# Editing a nanobody against a bacterial thioesterase-like protein

Our starting design is a 121-residue nanobody, modelled against a fluoroacetyl-CoA-specific thioesterase-like domain-containing protein from a Rhodobiaceae bacterium. All structures and binding outcomes here are computed, not measured.

Starting nanobody: DVQLQESGGGSVQAGGSLTLSCTASGLKSGPNTMGWYRQAPGKERELIATISYGGTMMYKDSVQGRFIITRDNTGDNTKSTVTLQMNRLKPEDTAVYYCNTRDDITNTHTWGQGTRVTVSS

Target: MTSAPDTLIRDVTIDADRVVTFMGPDLRVYGTPFMLADAEMACRDLLLAHLGEGVDSVGVGVQLQHSGAAIEGDTVRVHTRLKSFDGRKADFQVEVFRGDALIGSVGHQRAAVPLDMLRKRVASLVPGKA

Structure prediction before any mutation:
Amino acid sequence: MTSAPDTLIRDVTIDADRVVTFMGPDLRVYGTPFMLADAEMACRDLLLAHLGEGVDSVGVGVQLQHSGAAIEGDTVRVHTRLKSFDGRKADFQVEVFRGDALIGSVGHQRAAVPLDMLRKRVASLVPGKA
Amino acid sequence: DVQLQESGGGSVQAGGSLTLSCTASGLKSGPNTMGWYRQAPGKERELIATISYGGTMMYKDSVQGRFIITRDNTGDNTKSTVTLQMNRLKPEDTAVYYCNTRDDITNTHTWGQGTRVTVSS
Repeated sequence: MTSAPDTLIRDVTIDADRVVTFMGPDLRVYGTPFMLADAEMACRDLLLAHLGEGVDSVGVGVQLQHSGAAIEGDTVRVHTRLKSFDGRKADFQVEVFRGDALIGSVGHQRAAVPLDMLRKRVASLVPGKA
Repeated sequence: DVQLQESGGGSVQAGGSLTLSCTASGLKSGPNTMGWYRQAPGKERELIATISYGGTMMYKDSVQGRFIITRDNTGDNTKSTVTLQMNRLKPEDTAVYYCNTRDDITNTHTWGQGTRVTVSS
């Protein structure tokens, strides 16, 4: 059993899969969808330290403000804080930094879910399944 | 079965360095994460640093910049060694440090026996 709240820090290198390409080669900046993905994965990984065997989580809410740019080859720091967790619902605050500059702020909510239940729910969505 | 062998630890004065090592064997194929937790007397066990099979690292904020986790996945994915380099140690780093592996799909954890680290002022 680990203590909460925790603050964890992850370095993320902005690779070619994390930049937008729709504005041409001179405007390949760290895309908002990829900042969200990085924040979500950091939150999930932090929460897994507080969950029991066979339990994972699903995202249920996101509030993101993308306030600064980063480019391919940059390393950004993802600061993830678990603000609260009652055994079912978790609330996070994430700040993303390029050096000392805040470039993003992400509020995120996740719900703990037993994996057996999630697998059954997903299986019921498959056409023709009993 | 996953087996963990821990080494390192001991006593050091504040400002000193120590290196912890942990070798996991019997790892299943698939994504897994290794790392270190610590437990000080009278406190709950806390996550310190993790590193995924692919090298993605996460650190508790109080050790970021001072502790460095690295991972060597020699061989066929069934054996990995993680190392925690602990620099600029403080008395508040005094704890028993536990190596951990996590199967990322099942959230199944395996714990080491614990390695004592004492930092004197």

The nanobody's CDR2 loop and nearby framework lie along the target's strand from Thr7 to Arg10. Its CDR3 loop meets the target helix carrying Arg44, Asp45 and Leu48, and the loop from Leu51 to Gly54. Numbering is sequential along each chain, with no antibody scheme applied. Each variant is made from, and compared with, the parent sequence, meaning the best design so far.

## 1. R102F

Q: The nanobody's Arg102, in CDR3, forms a salt bridge with target Asp45 and rests against Leu48. How does the R102F variant stack up against the parent sequence?

A: Far behind it in predicted binding, with no reliable pose. Phenylalanine could cover a leucine, but it cannot stand in for arginine's charged, hydrogen-bonding tip, which is the likely loss.

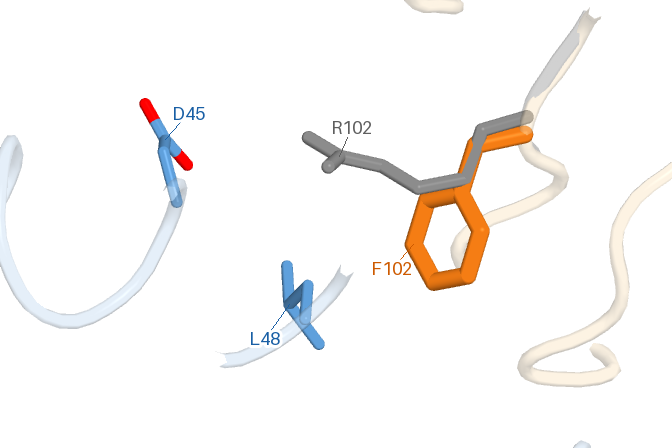
R102F laid onto the parent's pose near target Asp45 and Leu48, with the old side chain gray, the new one orange and target residues blue. These views use one predicted model apiece and draw its polar contacts as dashes; the discussion ignores those that don't recur across predictions.

## 2. M57E

Q: Met57, in CDR2, only grazes target Ile9, Arg10 and Asp11. Would the M57E variant outcompete the parent sequence?

A: Yes, it is predicted to, and M57E is carried forward. Glu57 just brushes Ile9 and Arg10, so contacts don't explain the gain. A negative charge may suit this exposed spot near Arg10, though no salt bridge appears.

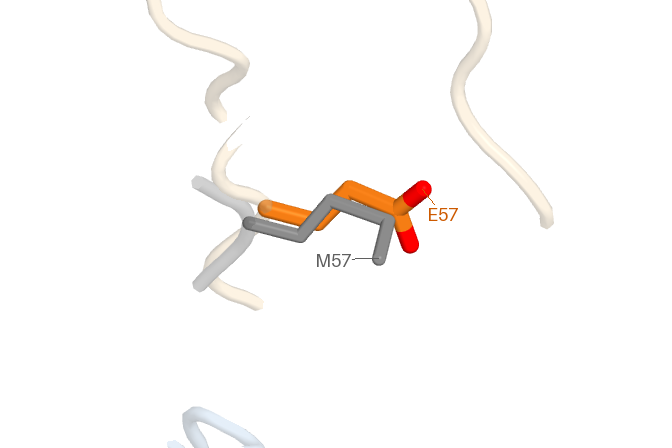
M57E, with no target residue close enough to be drawn.

## 3. D104E and T106I

Q: In the parent's CDR3, Asp104 lightly touches target Arg44, and Thr106 makes a backbone-to-backbone hydrogen bond with target Gly54. Do D104E and T106I make this a better binder?

A: No, a much worse one by prediction, and the model cannot place it with confidence. A longer acid or a bulkier, nonpolar side chain could each unsettle the loop, but we can't separate their effects.

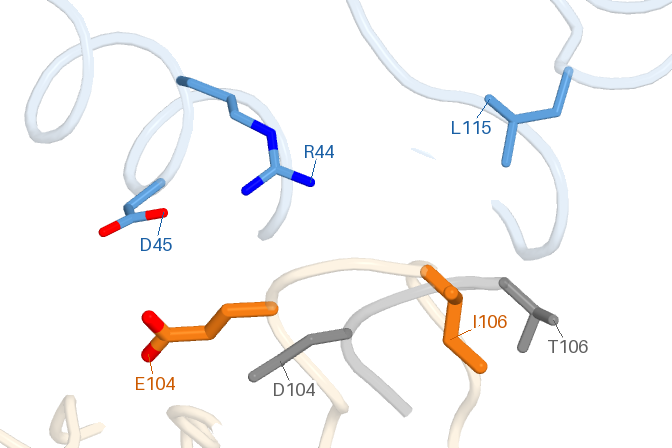
D104E and T106I, with target Arg44, Asp45 and Leu115.

## 4. T56S

Q: Thr56, in CDR2, sits against target Arg10. Does T56S enhance binding?

A: Yes, it enhances predicted binding and joins M57E in the parent sequence. Ser56 now hydrogen-bonds to Arg10. Serine keeps threonine's hydroxyl without the methyl group, which may free it to find a better angle.

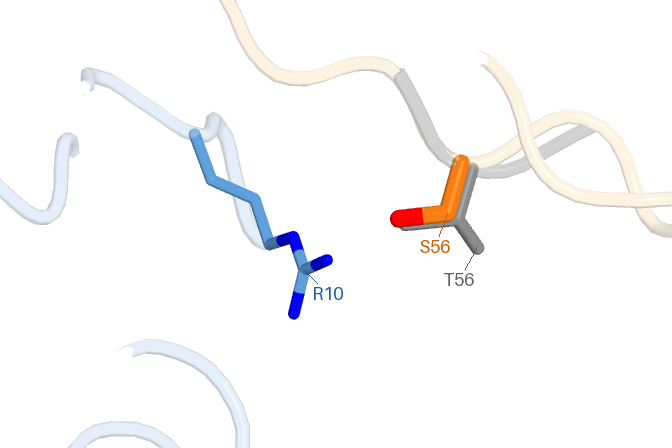
T56S beside target Arg10.

## 5. R102K

Q: In the current parent's model, Arg102 leans on target Leu48, without the salt bridge seen at the start. Does R102K compromise binding?

A: Yes, severely, according to the prediction, and no dependable pose emerges. Lysine keeps the positive charge, so charge alone seems insufficient. The site may need arginine's longer reach and flat guanidinium group, which can donate several hydrogen bonds.

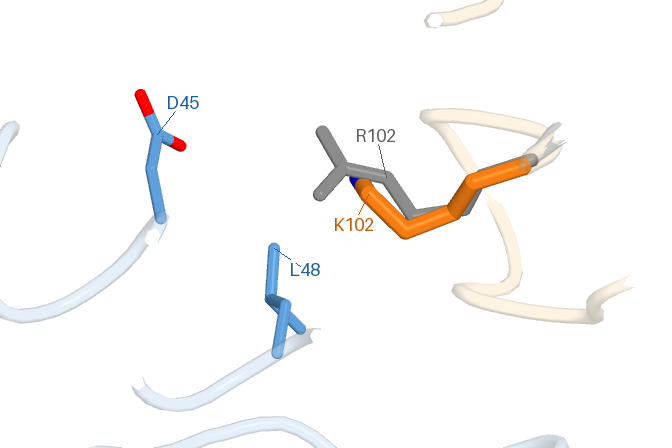
R102K laid onto the parent's pose, with target Asp45 and Leu48.

## 6. M58F and T106N

Q: Met58, in CDR2, nestles against target Leu8 and Ala42, while Thr106 bonds through its backbone to target Gly54. Where does a variant with M58F and T106N stand against the parent sequence?

A: Well behind it in predicted binding, with its placement uncertain. A rigid ring may not fit where flexible methionine does, or asparagine may alter the shape of CDR3. Either edit could be responsible.

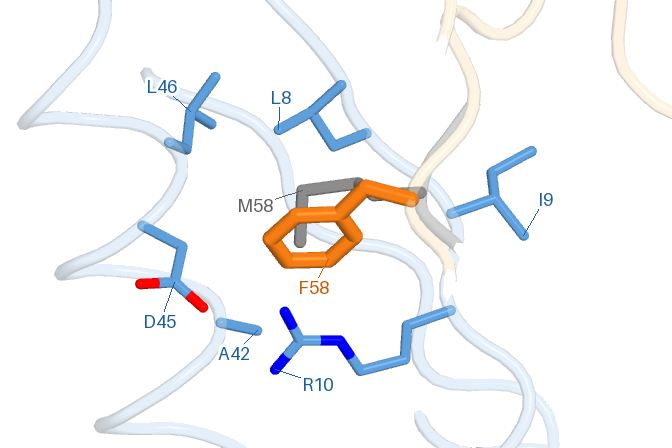
M58F, with target Leu8, Ile9, Arg10, Ala42, Asp45 and Leu46.

## 7. Y59R

Q: Tyr59, in CDR2, shares a backbone hydrogen bond with target Ile9. Would the Y59R variant beat the parent sequence to the target?

A: Plausibly not. They look evenly matched in the prediction, so Tyr59 stays. Arg59 keeps the backbone bond, packs against Ile9 and forms a salt bridge with Asp11. Elsewhere, the nanobody's Glu57, Met58 and Asn107 gain contacts with target Arg10, Leu46 and Leu48, respectively.

Extra contacts need not mean a better design. An exposed salt bridge may barely repay the cost of shedding water and pinning down a long side chain.

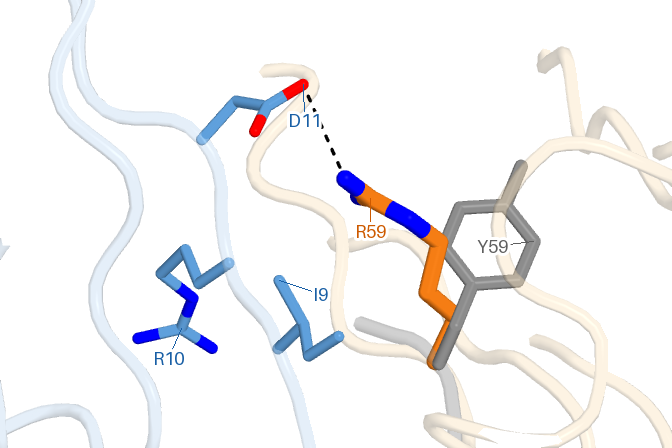
Y59R, with target Ile9, Arg10 and Asp11.

## 8. N107K

Q: Asn107, in CDR3, touches target Leu48 and hydrogen-bonds to the backbone of Gly52 and Val55. Does N107K make the nanobody a better binder?

A: No, it is predicted to be far worse, and no convincing pose is found. Asparagine's short amide can both donate and accept hydrogen bonds, which suits exposed backbone. Lysine is longer and only donates, so it probably cannot reproduce that fit.

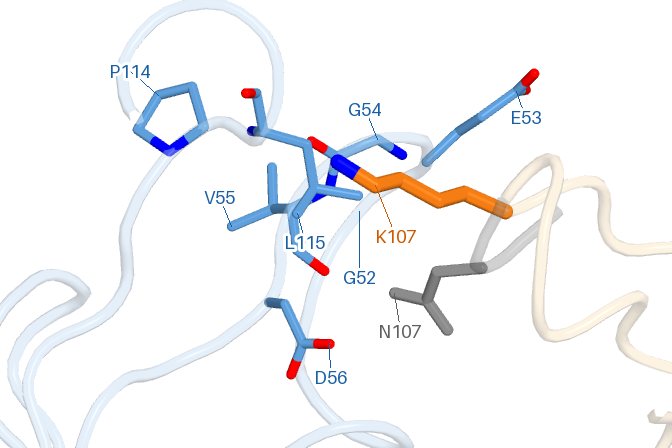
N107K laid onto the parent's pose, with target residues Gly52 to Asp56, Pro114 and Leu115.

## 9. Y59F and I105Y

Q: Tyr59 holds its backbone bond to target Ile9, and Ile105, in CDR3, skims target Leu115. Do Y59F and I105Y enhance binding?

A: Yes, predicted binding improves, and both enter the parent sequence. Phe59 keeps the bond to Ile9, Tyr105 makes glancing contact with Leu115 and Arg119, and the nanobody's Asn107 gains a hydrogen bond to the backbone of target Leu48. The larger side chain at 105 might help seat CDR3, but neither edit is tested alone, so the credit belongs to the pair.

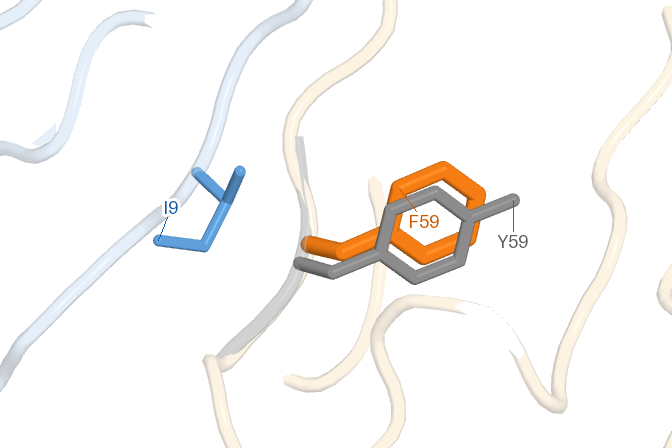
Y59F beside target Ile9.

## 10. R102Y

Q: Arg102 now pairs with target Asp45 and contacts Leu48, though it also lies near the like-charged Arg44. Does R102Y compromise binding?

A: Yes, the predicted loss is large, and the model settles on no trustworthy pose. Tyrosine removes any repulsion from Arg44, but its ring and hydroxyl apparently cannot replace arginine's fit against Asp45.

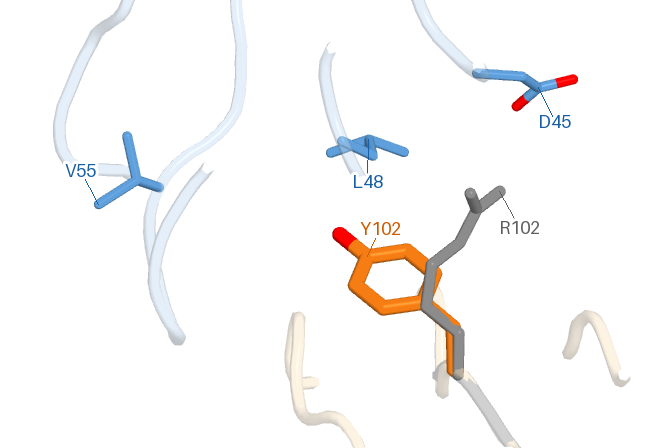
R102Y laid onto the parent's pose, with target Asp45, Leu48 and Val55.

## 11. E57M and R102I

Q: Glu57 sits at the fringe of target Ile9, Arg10 and Asp11, while Arg102 engages Asp45 and Leu48. How does a variant with E57M and R102I compare with the parent sequence?

A: It falls far behind in predicted binding, and the pose shifts. Ile102 finds no steady contact, while Met57 packs against Ile9 and bonds to its backbone. The nanobody's Leu47 and Met58 move onto target Pro5, giving up Leu8 and Ala42, respectively. Its Phe59 gains a backbone bond to target Asp6, and its Tyr37 leaves target Ala49.

Losing Arg102 is the likelier cause, given the other edits there, but reversing the helpful M57E may contribute.

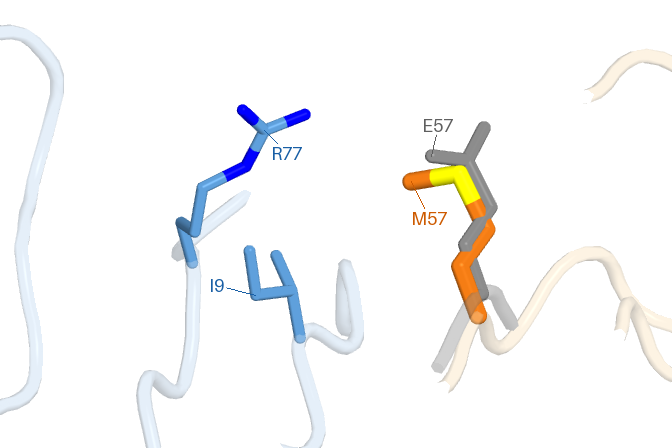
E57M, with the old binder laid onto the new pose near target Ile9 and Arg77.

## 12. M58F and N107P

Q: Met58 lies against target Leu8, Ala42 and Asp45. Asn107 touches target Leu48 and hydrogen-bonds to the backbone of Leu48, Leu51 and Gly52. Would a variant with M58F and N107P outcompete the parent sequence?

A: No, it is expected to lose badly, and it has no well-defined pose. Proline removes the side-chain amide and constrains the loop, while phenylalanine may crowd its neighbours. The blame can't be divided.

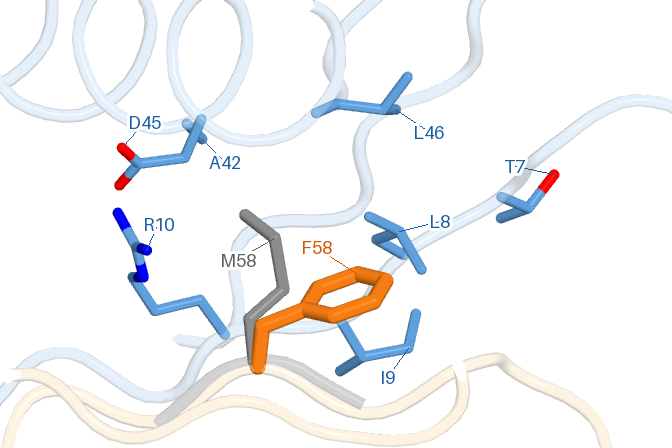
M58F laid onto the parent's pose, with target residues Thr7 to Arg10, Ala42, Asp45 and Leu46.

## 13. N107Y

Q: Asn107 ties CDR3 to the target backbone at Leu48, Leu51 and Gly52. Does N107Y make for a better binder?

A: No, a far poorer one in the prediction, with no secure placement. Tyrosine can hydrogen-bond, but its hydroxyl sits beyond a bulky ring. As with lysine, the likely problem is losing a compact amide that fits close to the backbone.

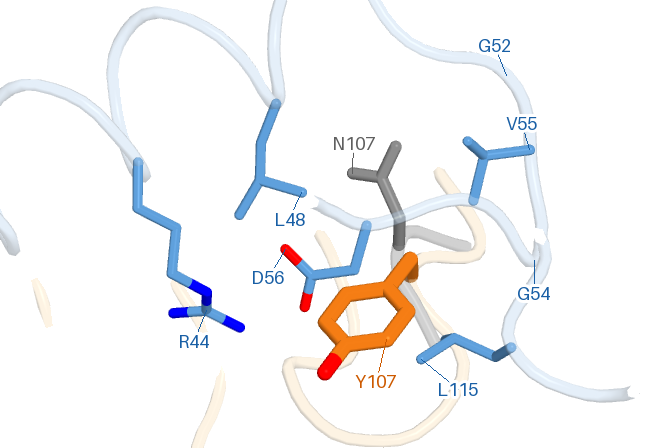
N107Y laid onto the parent's pose, with target Arg44, Leu48, Gly52, Gly54, Val55, Asp56 and Leu115.

## 14. M58Y

Q: Met58 reaches from Leu8 on the target's strand to Ala42 and Asp45 on its helix. Does M58Y enhance binding?

A: No, it sharply reduces predicted binding and leaves the pose unresolved. This edit comes alone, so it shows that position 58 is sensitive in its own right. Together with the two Phe58 variants, it suggests a space that suits a slim, flexible chain better than a ring.

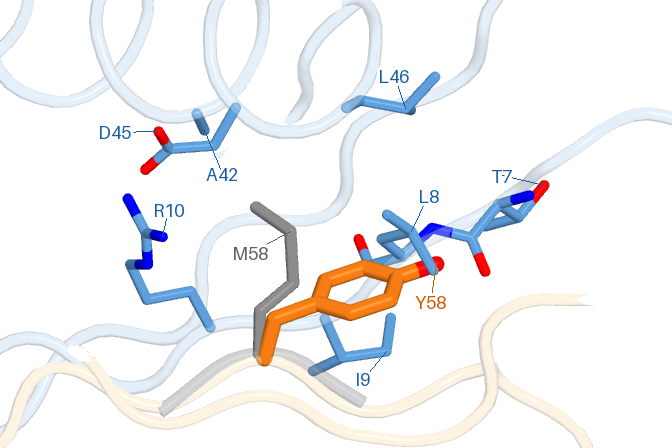
M58Y laid onto the parent's pose, with target residues Thr7 to Arg10, Ala42, Asp45 and Leu46.

## 15. F59Y and N107K

Q: Phe59 bonds through its backbone to target Ile9, and Asn107 bonds to target Leu48, Leu51 and Gly52. Do F59Y and N107K compromise binding?

A: Yes, heavily by prediction, and no credible pose results. N107K is the main suspect, since it did similar damage alone, whereas earlier parents docked with Tyr59 in place.

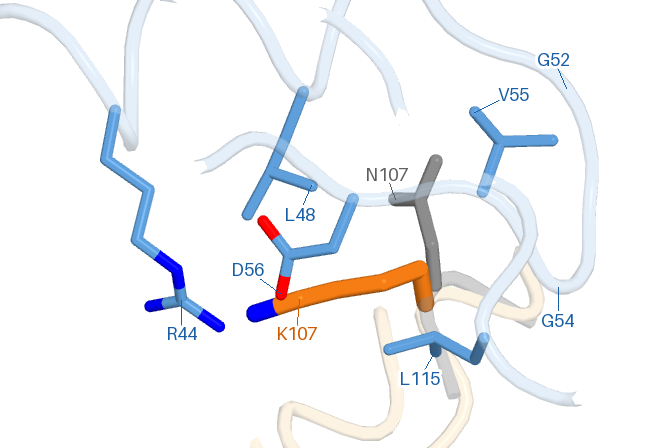
N107K laid onto the parent's pose, with target Arg44, Leu48, Gly52, Gly54, Val55, Asp56 and Leu115.

## What this target wants from a binder

The best design is variant 9, carrying T56S, M57E, Y59F and I105Y. It is predicted to bind far better than the start, and its interface is modelled with confidence.

Final nanobody: DVQLQESGGGSVQAGGSLTLSCTASGLKSGPNTMGWYRQAPGKERELIATISYGGSEMFKDSVQGRFIITRDNTGDNTKSTVTLQMNRLKPEDTAVYYCNTRDDYTNTHTWGQGTRVTVSS

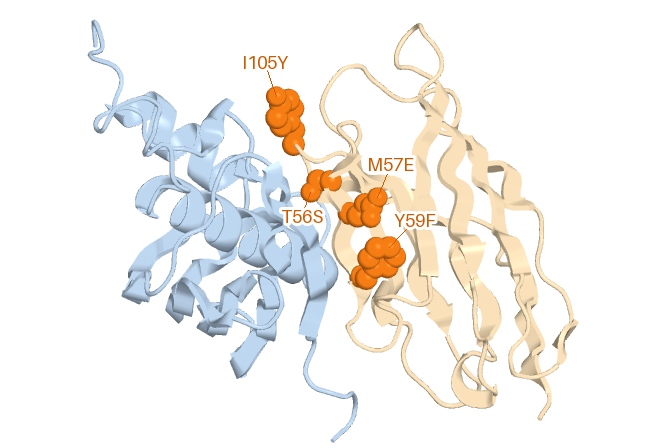
The final complex, with the target pale blue, the nanobody pale orange and the side chains that differ from the start as orange spheres.

The predictions favor keeping three nanobody side chains. Arg102 pairs with target Asp45 and rests on Leu48. Asn107 offers a small amide to the target backbone at Leu48, Leu51 and Gly52. Met58 fits a flexible, nonpolar chain between target Leu8 and Ala42.

Backbone hydrogen bonds support them, from the nanobody's Phe59, Asp61 and Thr106 to target Ile9, Thr7 and Gly54, respectively. Position 59 accepts tyrosine, arginine or phenylalanine, probably because that bond needs no particular side chain.

The predicted gains come at the edges: a small hydroxyl at 56 facing target Arg10, glutamate at 57, and Phe59 together with Tyr105. The predictions argue against rings at 58, against replacing Asn107 with longer or bulkier residues, and against replacing Arg102, even with lysine. Asp104 and Thr106 are also safest left alone, though they were only changed in paired edits.